Q: The target is a HigA family addiction module antitoxin from Burkholderiales: EDFMKPMGISARQLAADIDVSPSRISEVVNGQRPITADTALRLGLFFSMEPRFWLNLQTEYDMRIASRTGYDKIAARIRVFQQPAQA

The starting antibody Fv, with heavy (HC) and light (LC) chains each numbered sequentially, is: VH: QVHLEESGGGLVKPGGSLRLSCVASGFTFSSYDMSWIRQAPGKGLEWLSYINHDSLLISNADSMKGRFTISRDNARSSLYLQVHSLRVEDTAVYYCARDDSFFPLPPRLYDHWGQGTLVTVSS VL: QSALTQPPSASGTPGQRVTISCSGSSSFGGGLMPHWYQQLPGTAPKLLIYSNRFRPSGVPDRFSGSRSGTSASLAISGLRSEDEADYYCAALDVSLFATVFGTGTKVTVL

Folding the sequences together gives this model.
């Protein structure tokens, strides 16, 4: 797949600018590696953004995908906690 | 040449329905997320709905309240918006737009837009 | 409620520099890195600046973006009559997974 769009950002240049290996960047781009707190902190410094931006985006994406593709199967197997009645 | 062409607009009465279409050419449609965006006459841009490349992720603006359904057919390079229960305030030009964002850039980077299709809701 | 507020209008004479602000609501408190769109009269919007500072091929270097905190700004240097258009900033509200467009600024060339 085309990991870096022709709009002028290369994975190699980004990796150098945030001091990580190019393979880390390409693996995140491919979806083979999650964004870690370490990567988010480096991106936050580079872009002058709250580092949680990337982690929050990843969380939102993952939850929406998991809910759409797997929720019904998960829910069918879960026993809801029942708080015992007092007496 | 990236090209997006909307169709399916027209004059409808309140309460009516329309199916808007957007046919894509000049790029691998199945690799891109898409959105519908509208603009009422004399007003600003309003995002309506988003669908990712494989239809597993869909997001809708609260103002749509389930009246609009986005879908895509990757084999036909086509994006759709089914609109129901139309109201006068839904009168607008409706655009499809290609989302060309990628990590680490912020999403919703609309690098190509169609020409728009006009929906007029009037009694 | 997520909002991106822009002045409703801005103006300048040919050759001047015009700036357009984009002020994010508290939903953008972690920083604002918007995309900017130009809409010439009677046409569809067109991407002008992405991720605050990058220009697509074909956009002249007299268009530039800057940002600080929850605010961003588009600058047009060397204003020309063909720059008369509406301009919109845009960003994702992550928690709502929703695109927010700015209120729009009409640039008039005097």
């Amino acid at each position: 797949e085309d990991f870096m769009k022709p709009m002028g950002i290369s994975a190699r240049q980004l990796a150098a600018d945030i001091d990580v290996s190019p393979s880390r960047i390409s693996e995140v781009v491919n979806g083979q590696r999650p964004i870690t707190a370490d990567t988010a902190l480096r991106l936050g410094l580079f872009f002058s953004m709250e580092p949680r931006f990337w982690l929050n985006l990843q969380t939102e994406y993952d939850m929406r995908i998991a809910s759409r593709t797997g929720y019904d199967k998960i829910a069918a197997r879960i026993r809801v906690f029942q708080q015992p009645a007092q007496a | 040449q990236v090209h997006l062409e909307e169709s399916g607009g027209g004059l409808v009465k309140p309460g009516g329905s329309l199916r808007l279409s957007c046919v894509a050419s000049g790029f691998t449609f199945s690799s891109y997320d898409m959105s519908w965006i509208r603009q009422a006459p004399g007003k600003g841009l309003e995002w309506l709905s988003y669908i990712n490349h494989d239809s597993l992720l869909i997001s809708n603006a609260d103002s749509m309240k389930g009246r609009f359904t986005i879908s895509r057919d990757n084999a036909r390079s086509s994006l759709y918006l089914q609109v129901h229960s139309l109201r006068v305030e839904d009168t607008a030009v409706y655009y499809c737009a290609r989302d060309d964002s990628f990590f680490p850039l912020p999403p919703r980077l609309y690098d190509h837009w169609g020409q728009g299709t006009l929906v007029t809701v009037s009694s | 409620q997520s909002a991106l507020t822009q002045p409703p209008s801005a103006s300048g004479t040919p050759g001047q520099r015009v700036t357009i602000s984009c002020s994010g609501s508290s939903s953008f408190g972690g920083g604002l890195m918007p995309h900017w769109y130009q809409q010439l009269p009677g046409t569809a919007p067109k991407l002008l600046i992405y991720s605050n500072r990058f220009r697509p091929s074909g956009v002249p270097d007299r268009f530039s973006g800057s940002r600080s905190g929850t605010s961003a700004s588009l600058a047009i240097s060397g204003l020309r009559s063909e720059d008369e258009a509406d301009y919109y900033c845009a960003a994702l509200d992550v928690s709502l997974f929703a695109t927010v467009f700015g209120t729009g600024t009409k640039v008039t060339v005097l």

A: All the structures and binding outcomes here are computed predictions rather than measurements.

Q: What does LC F97M, in CDR-L3, do?

A: It is predicted to bind far worse. LC Phe97 lies against the target's Glu60 and Arg64, whereas the methionine candidate cannot be placed reliably. A flexible, unbranched side chain may fit there less well.

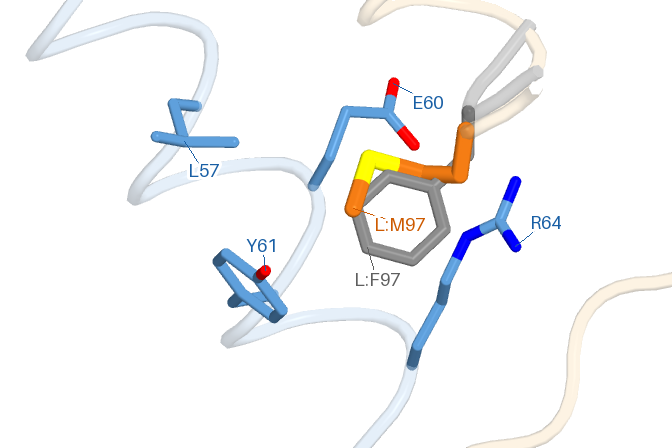
LC F97M near the target's Glu60 and Arg64, with the old side chain gray, the new one orange and target residues blue. Throughout, dashed lines are the polar contacts of just the one model drawn; only those that persist from model to model count as bonds in the text.

Q: What about HC L56S+F103Y, in CDR-H2 and CDR-H3?

A: That is a large predicted loss. In the template, the best design so far, HC Leu56 touches the target's Thr69 and makes a backbone hydrogen bond to its Arg68. HC Phe103 sits among the target's Val28, Val29, Ile35, Leu43 and Trp54. A hydroxyl could be costly in such nonpolar surroundings, but the candidate's pose is uncertain and either substitution could be responsible.

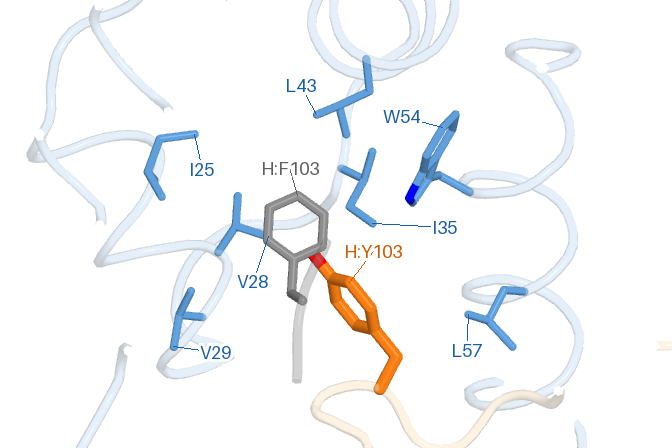
HC F103Y overlaid on the earlier pose, near the target's Val28, Ile35 and Trp54.

Q: And HC L56G with LC G30E, in CDR-L1?

A: The pair is expected to be a much weaker binder, with no dependable pose. The template's LC Gly30 hydrogen-bonds, backbone to backbone, with the target's Glu50, so a glutamate there might be repelled. Removing the HC Leu56 side chain could also contribute.

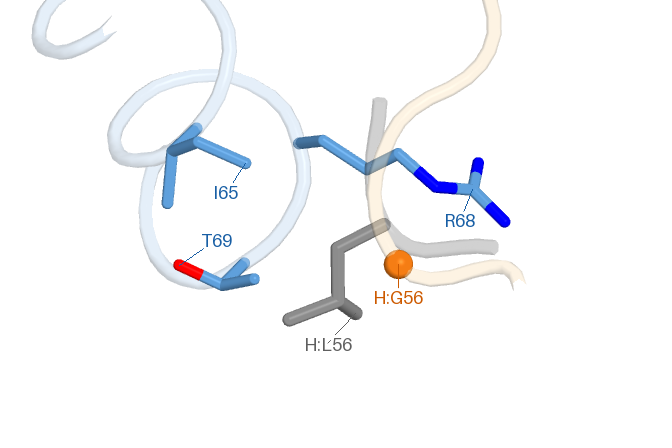
HC L56G overlaid on the earlier pose, near the target's Ile65, Arg68 and Thr69.

Q: How does LC G31F+F97Y fare?

A: It is far inferior by the score. LC Gly31 only grazes the target's Met49, and a ring may crowd that part of CDR-L1. Tyrosine adds a hydroxyl to the ring that meets the target's Glu60 and Arg64. Without a reliable pose, the cause stays open.

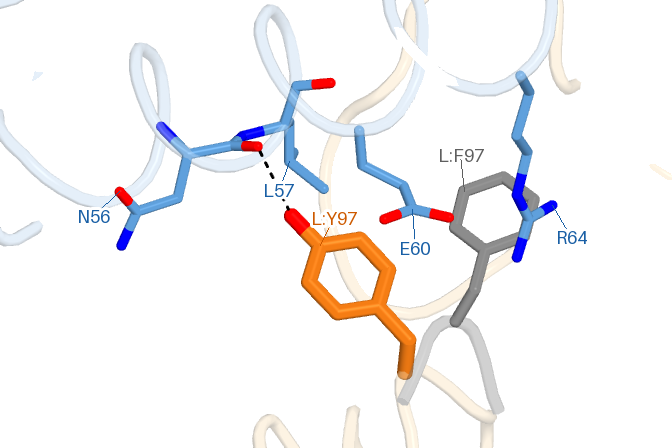
LC F97Y near the target's Leu57, Glu60 and Arg64.

Q: What happens with HC S55G, in CDR-H2?

A: Predicted binding is about the same, so the template stays. The serine just brushes the target's Arg68 and glycine makes no lasting contact, suggesting there is little to lose.

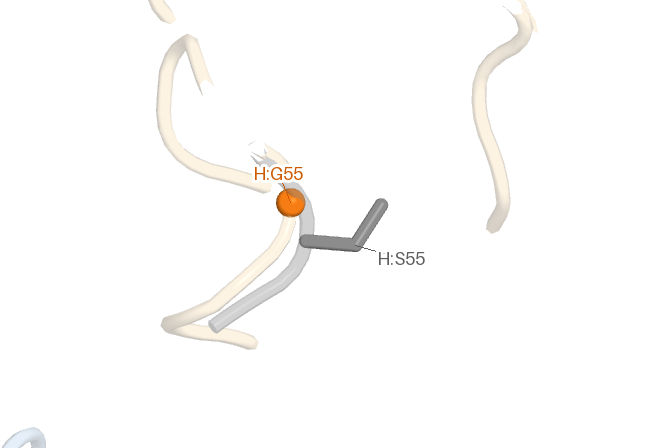
HC S55G, with no target residue close enough to draw.

Q: What comes of HC L105I+R108G, both in CDR-H3?

A: This candidate is predicted to bind better and becomes the template. Neither original residue holds a steady contact, but HC Ile105 reaches the target's Phe47, while HC Gly108 stays clear. HC Pro104 and LC Met33 gain packing on the target's Trp54, and HC Pro106 on its Phe53, although HC Pro107 leaves its Leu57. The loop may settle better against this aromatic patch, through either substitution or both.

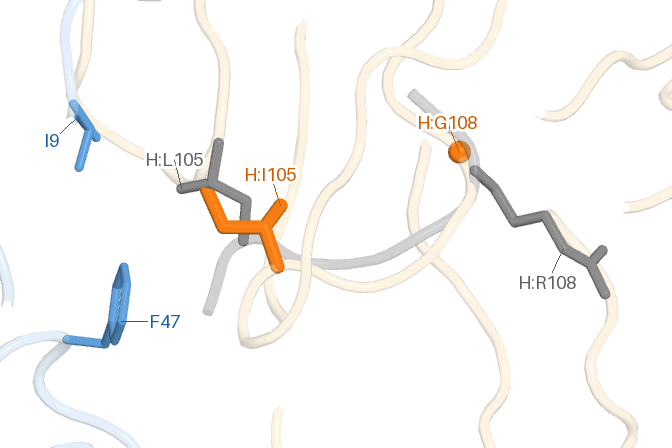
HC L105I+R108G near the target's Ile9 and Phe47.

Q: What is the result of HC L57D+F103V?

A: A large predicted loss, and no trustworthy pose. HC Leu57, in CDR-H2, rests on the target's Tyr61, Arg64 and Ile65, and HC Phe103 on its Val28 and Ile35. Aspartate puts a charge into one packing site and valine shrinks the other, so either could hurt.

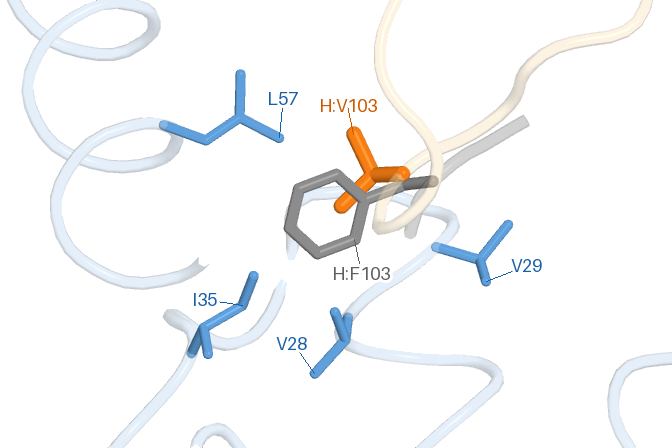
HC F103V near the target's Val28 and Ile35.

Q: And HC S101P, in CDR-H3?

A: It is expected to be a weaker binder. Neither residue makes steady contact, and HC Phe103 even gains the target's Leu14 and Ile25, so the contacts do not explain the result. Proline may constrain the loop unfavorably.

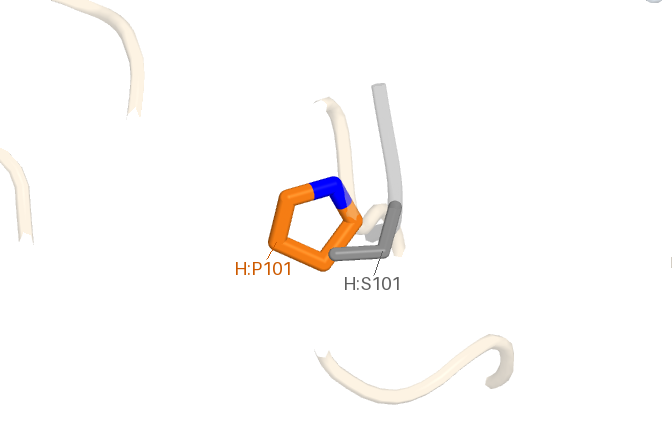
HC S101P, with no target residue near enough to show.

Q: How about HC P106I with LC L92F, in CDR-L3?

A: Together they give a predicted gain, and both enter the template. HC Pro106 lies on the target's Phe53 and Leu57, whereas isoleucine meets its Phe47. LC Phe92 presses against the target's Leu57, which leucine only skims.

CDR-H3 also rearranges. HC Phe103 trades the target's Val28 and Ile35 for its Leu57 and Tyr61, HC Phe102 gains its Val29, and HC Pro104 leaves its Leu14. Better nonpolar packing is a plausible reason, though neither substitution can be credited alone.

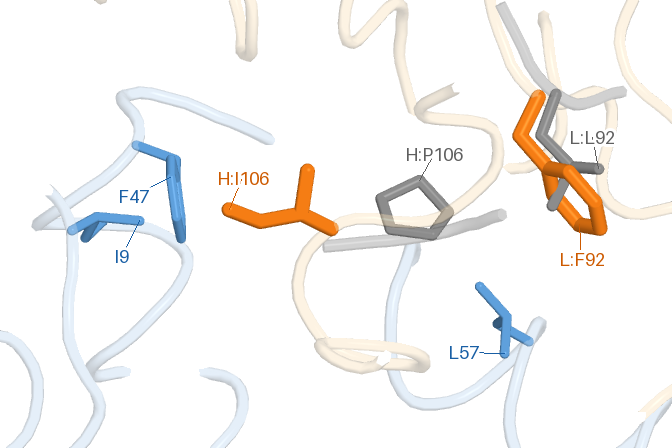
HC P106I+L92F of the LC, with the old binder overlaid on the new pose, near the target's Phe47 and Leu57.

Q: What does HC S101L with LC F97L do?

A: Predicted binding hardly changes, and the template stays. HC residue 101 swaps a glancing touch on the target's Lys5 for one on its Val29, where HC Ile105 takes over packing from HC Phe102. LC Leu97 keeps the target's Glu60 and Arg64 but loses its Tyr61. A ring therefore seems dispensable at LC 97 in this pairing, though the substitutions could offset each other.

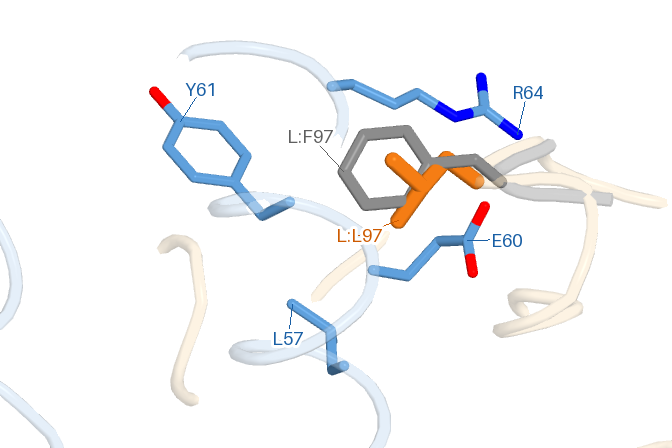
LC F97L near the target's Glu60, Tyr61 and Arg64.

Q: What about HC L57A with LC Y50D, in the framework?

A: The candidate is inferior by the score. HC Ala57 keeps the target's Tyr61 but loses its Arg64. LC Tyr50 covers the target's Met7 and Ile9 and hydrogen-bonds to the Met7 backbone, while aspartate merely brushes its Gly8. The pose shifts, and HC Ile105 leaves the target's Ile25 and Val28. New hydrogen bonds from HC Asn52 and HC Ser55 apparently do not compensate.

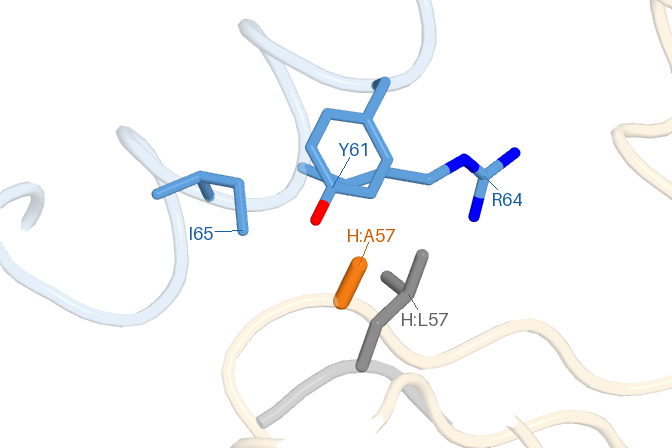
HC L57A near the target's Tyr61, Arg64 and Ile65.

Q: And HC P107G with LC F54S, in CDR-L2?

A: That pair is predicted to bind much worse. In this template, HC Pro107 contacts the target's Phe53 and Leu57, and LC Phe54 its Phe46 and Phe47. Neither replacement holds a contact, and HC Phe103 moves back toward the target's Val28 and Val29. Lost nonpolar surface probably matters, and glycine may also loosen CDR-H3.

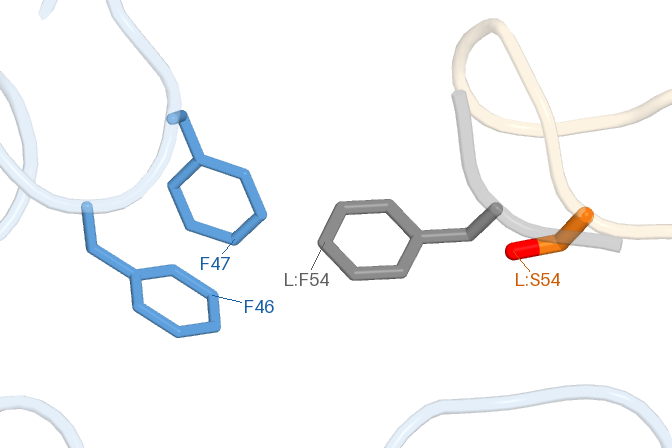
LC F54S near the target's Phe46 and Phe47.

Q: How does LC S57R+F97S compare?

A: It is expected to be a far weaker binder, and its placement is uncertain. LC Ser57, in CDR-L2, scarcely meets the target's Pro6, whereas LC Phe97 spans its Glu60, Tyr61 and Arg64. Losing that ring to a small polar residue is the likelier cause, although the arginine may contribute.

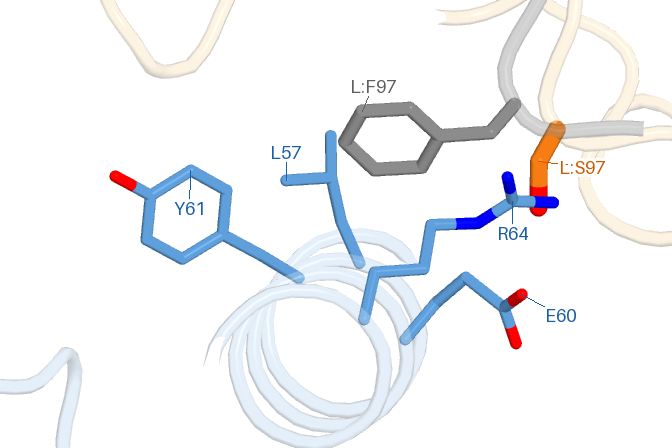
LC F97S overlaid on the earlier pose, near the target's Glu60, Tyr61 and Arg64.

Q: What comes of HC I58D, in CDR-H2, with LC M33V, in CDR-L1?

A: This is a predicted loss. HC Asp58 turns a faint touch on the target's Arg68 into a salt bridge and a backbone hydrogen bond, but HC Leu56 loses its own bond to that arginine. LC Val33 keeps the target's Met49 without reaching its Phe47 as methionine does. The new charge pair seems insufficient to cover these losses.

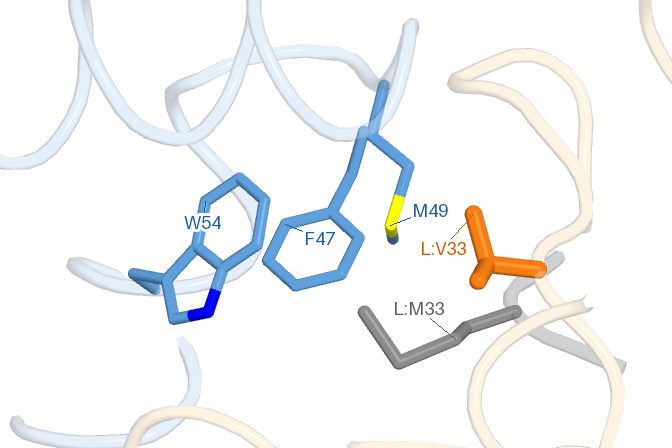
LC M33V near the target's Phe47, Met49 and Trp54.

Q: What about HC L56I?

A: It is level by the score and is not kept. The backbone hydrogen bond to the target's Arg68 gives way to light contact with its Ile65, Arg68 and Thr69, so that bond appears dispensable.

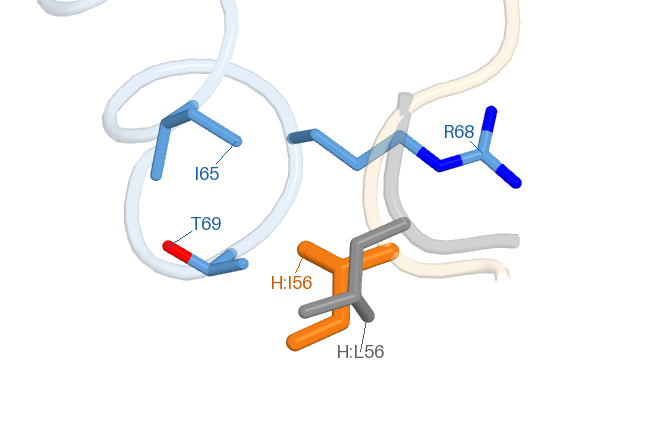
HC L56I near the target's Ile65, Arg68 and Thr69.

Q: And HC I58V?

A: No real change is predicted, so the template stands. Both side chains only graze the target's Arg68, and the extra carbon seems to matter little.

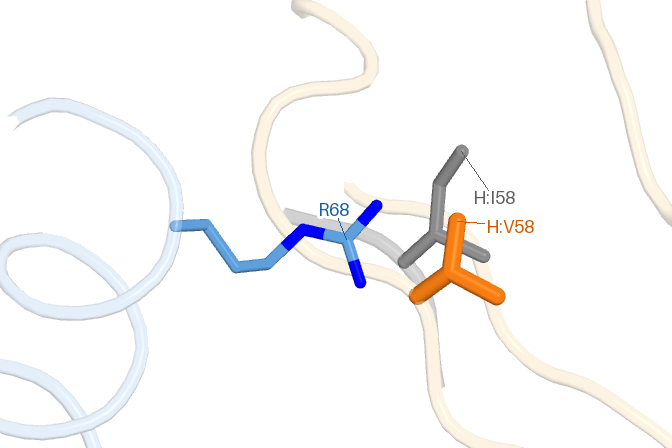
HC I58V near the target's Arg68.

Q: What does HC S101F do?

A: It is expected to be a stronger binder and becomes the template. Serine only brushes the target's Lys5, whereas phenylalanine packs against its Phe3, Lys5 and Val29. HC Phe102 moves from the target's Val29 to its Ile9, and HC Phe103 leaves its Leu57. The broad ring probably fills a patch that neither proline nor leucine engages firmly in the earlier candidates.

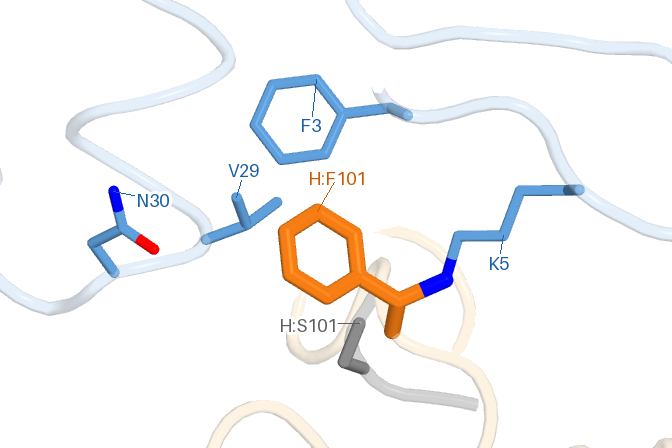
HC S101F near the target's Phe3, Lys5 and Val29.

Q: How does LC Y50Q fare?

A: It is predicted to bind worse and is not kept. Glutamine still touches the target's Met7 but loses the hydrogen bond to its backbone. HC Phe102 also leaves the target's Ile9, and HC Leu109 its Met7. Tyrosine seems to combine a well-placed hydroxyl with support for neighboring packing, consistent with the aspartate candidate's result.

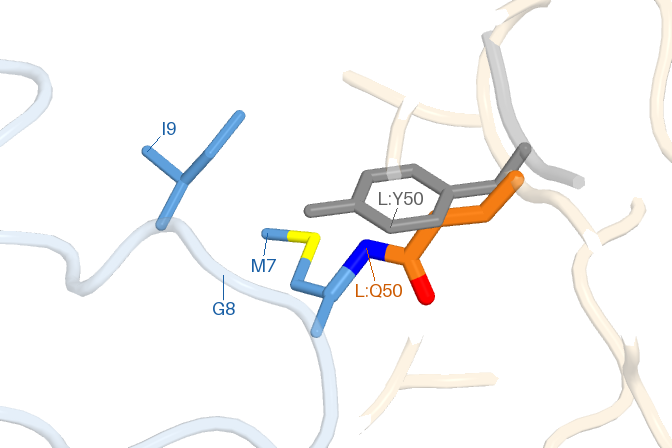
LC Y50Q near the target's Met7, Gly8 and Ile9.

Q: Which design is best overall?

A: The one carrying HC S101F+L105I+P106I+R108G and LC L92F. It is predicted to bind far better than the start, with a confidently modelled interface.

Its sequence is: VH: QVHLEESGGGLVKPGGSLRLSCVASGFTFSSYDMSWIRQAPGKGLEWLSYINHDSLLISNADSMKGRFTISRDNARSSLYLQVHSLRVEDTAVYYCARDDFFFPIIPGLYDHWGQGTLVTVSS VL: QSALTQPPSASGTPGQRVTISCSGSSSFGGGLMPHWYQQLPGTAPKLLIYSNRFRPSGVPDRFSGSRSGTSASLAISGLRSEDEADYYCAAFDVSLFATVFGTGTKVTVL

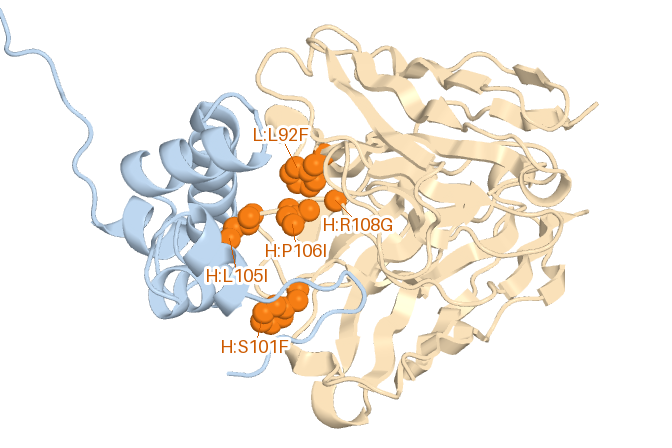
The final complex, with the target pale blue, the binder pale orange and side chains that differ from the start as orange spheres.

Q: What does this target want from a binder?

A: The predictions favor broad nonpolar coverage, led by CDR-H3. The best-supported gain is an aromatic ring at HC 101, against the target's Phe3, Lys5 and Val29. Branched aliphatic residues suit HC 105 and 106, which meet the target's Phe47, with HC Ile105 also reaching its Leu14, Ile25, Val28 and Leu43. Both arrive in paired substitutions, as does LC Phe92 on the target's Leu57.

They also favor keeping LC Tyr50 on the target's Met7, and phenylalanine, or possibly leucine, at LC 97 beside its Glu60 and Arg64. Evidence from pairs supports retaining the nonpolar HC Leu57, HC Phe103, HC Pro107, LC Met33 and LC Phe54. HC 55, 56 and 58 tolerate conservative changes.

The predictions disfavor proline at HC 101, methionine at LC 97 and glutamine at LC 50. More generally, they argue against making packing residues small or polar, even where the candidate gains a hydrogen bond or salt bridge.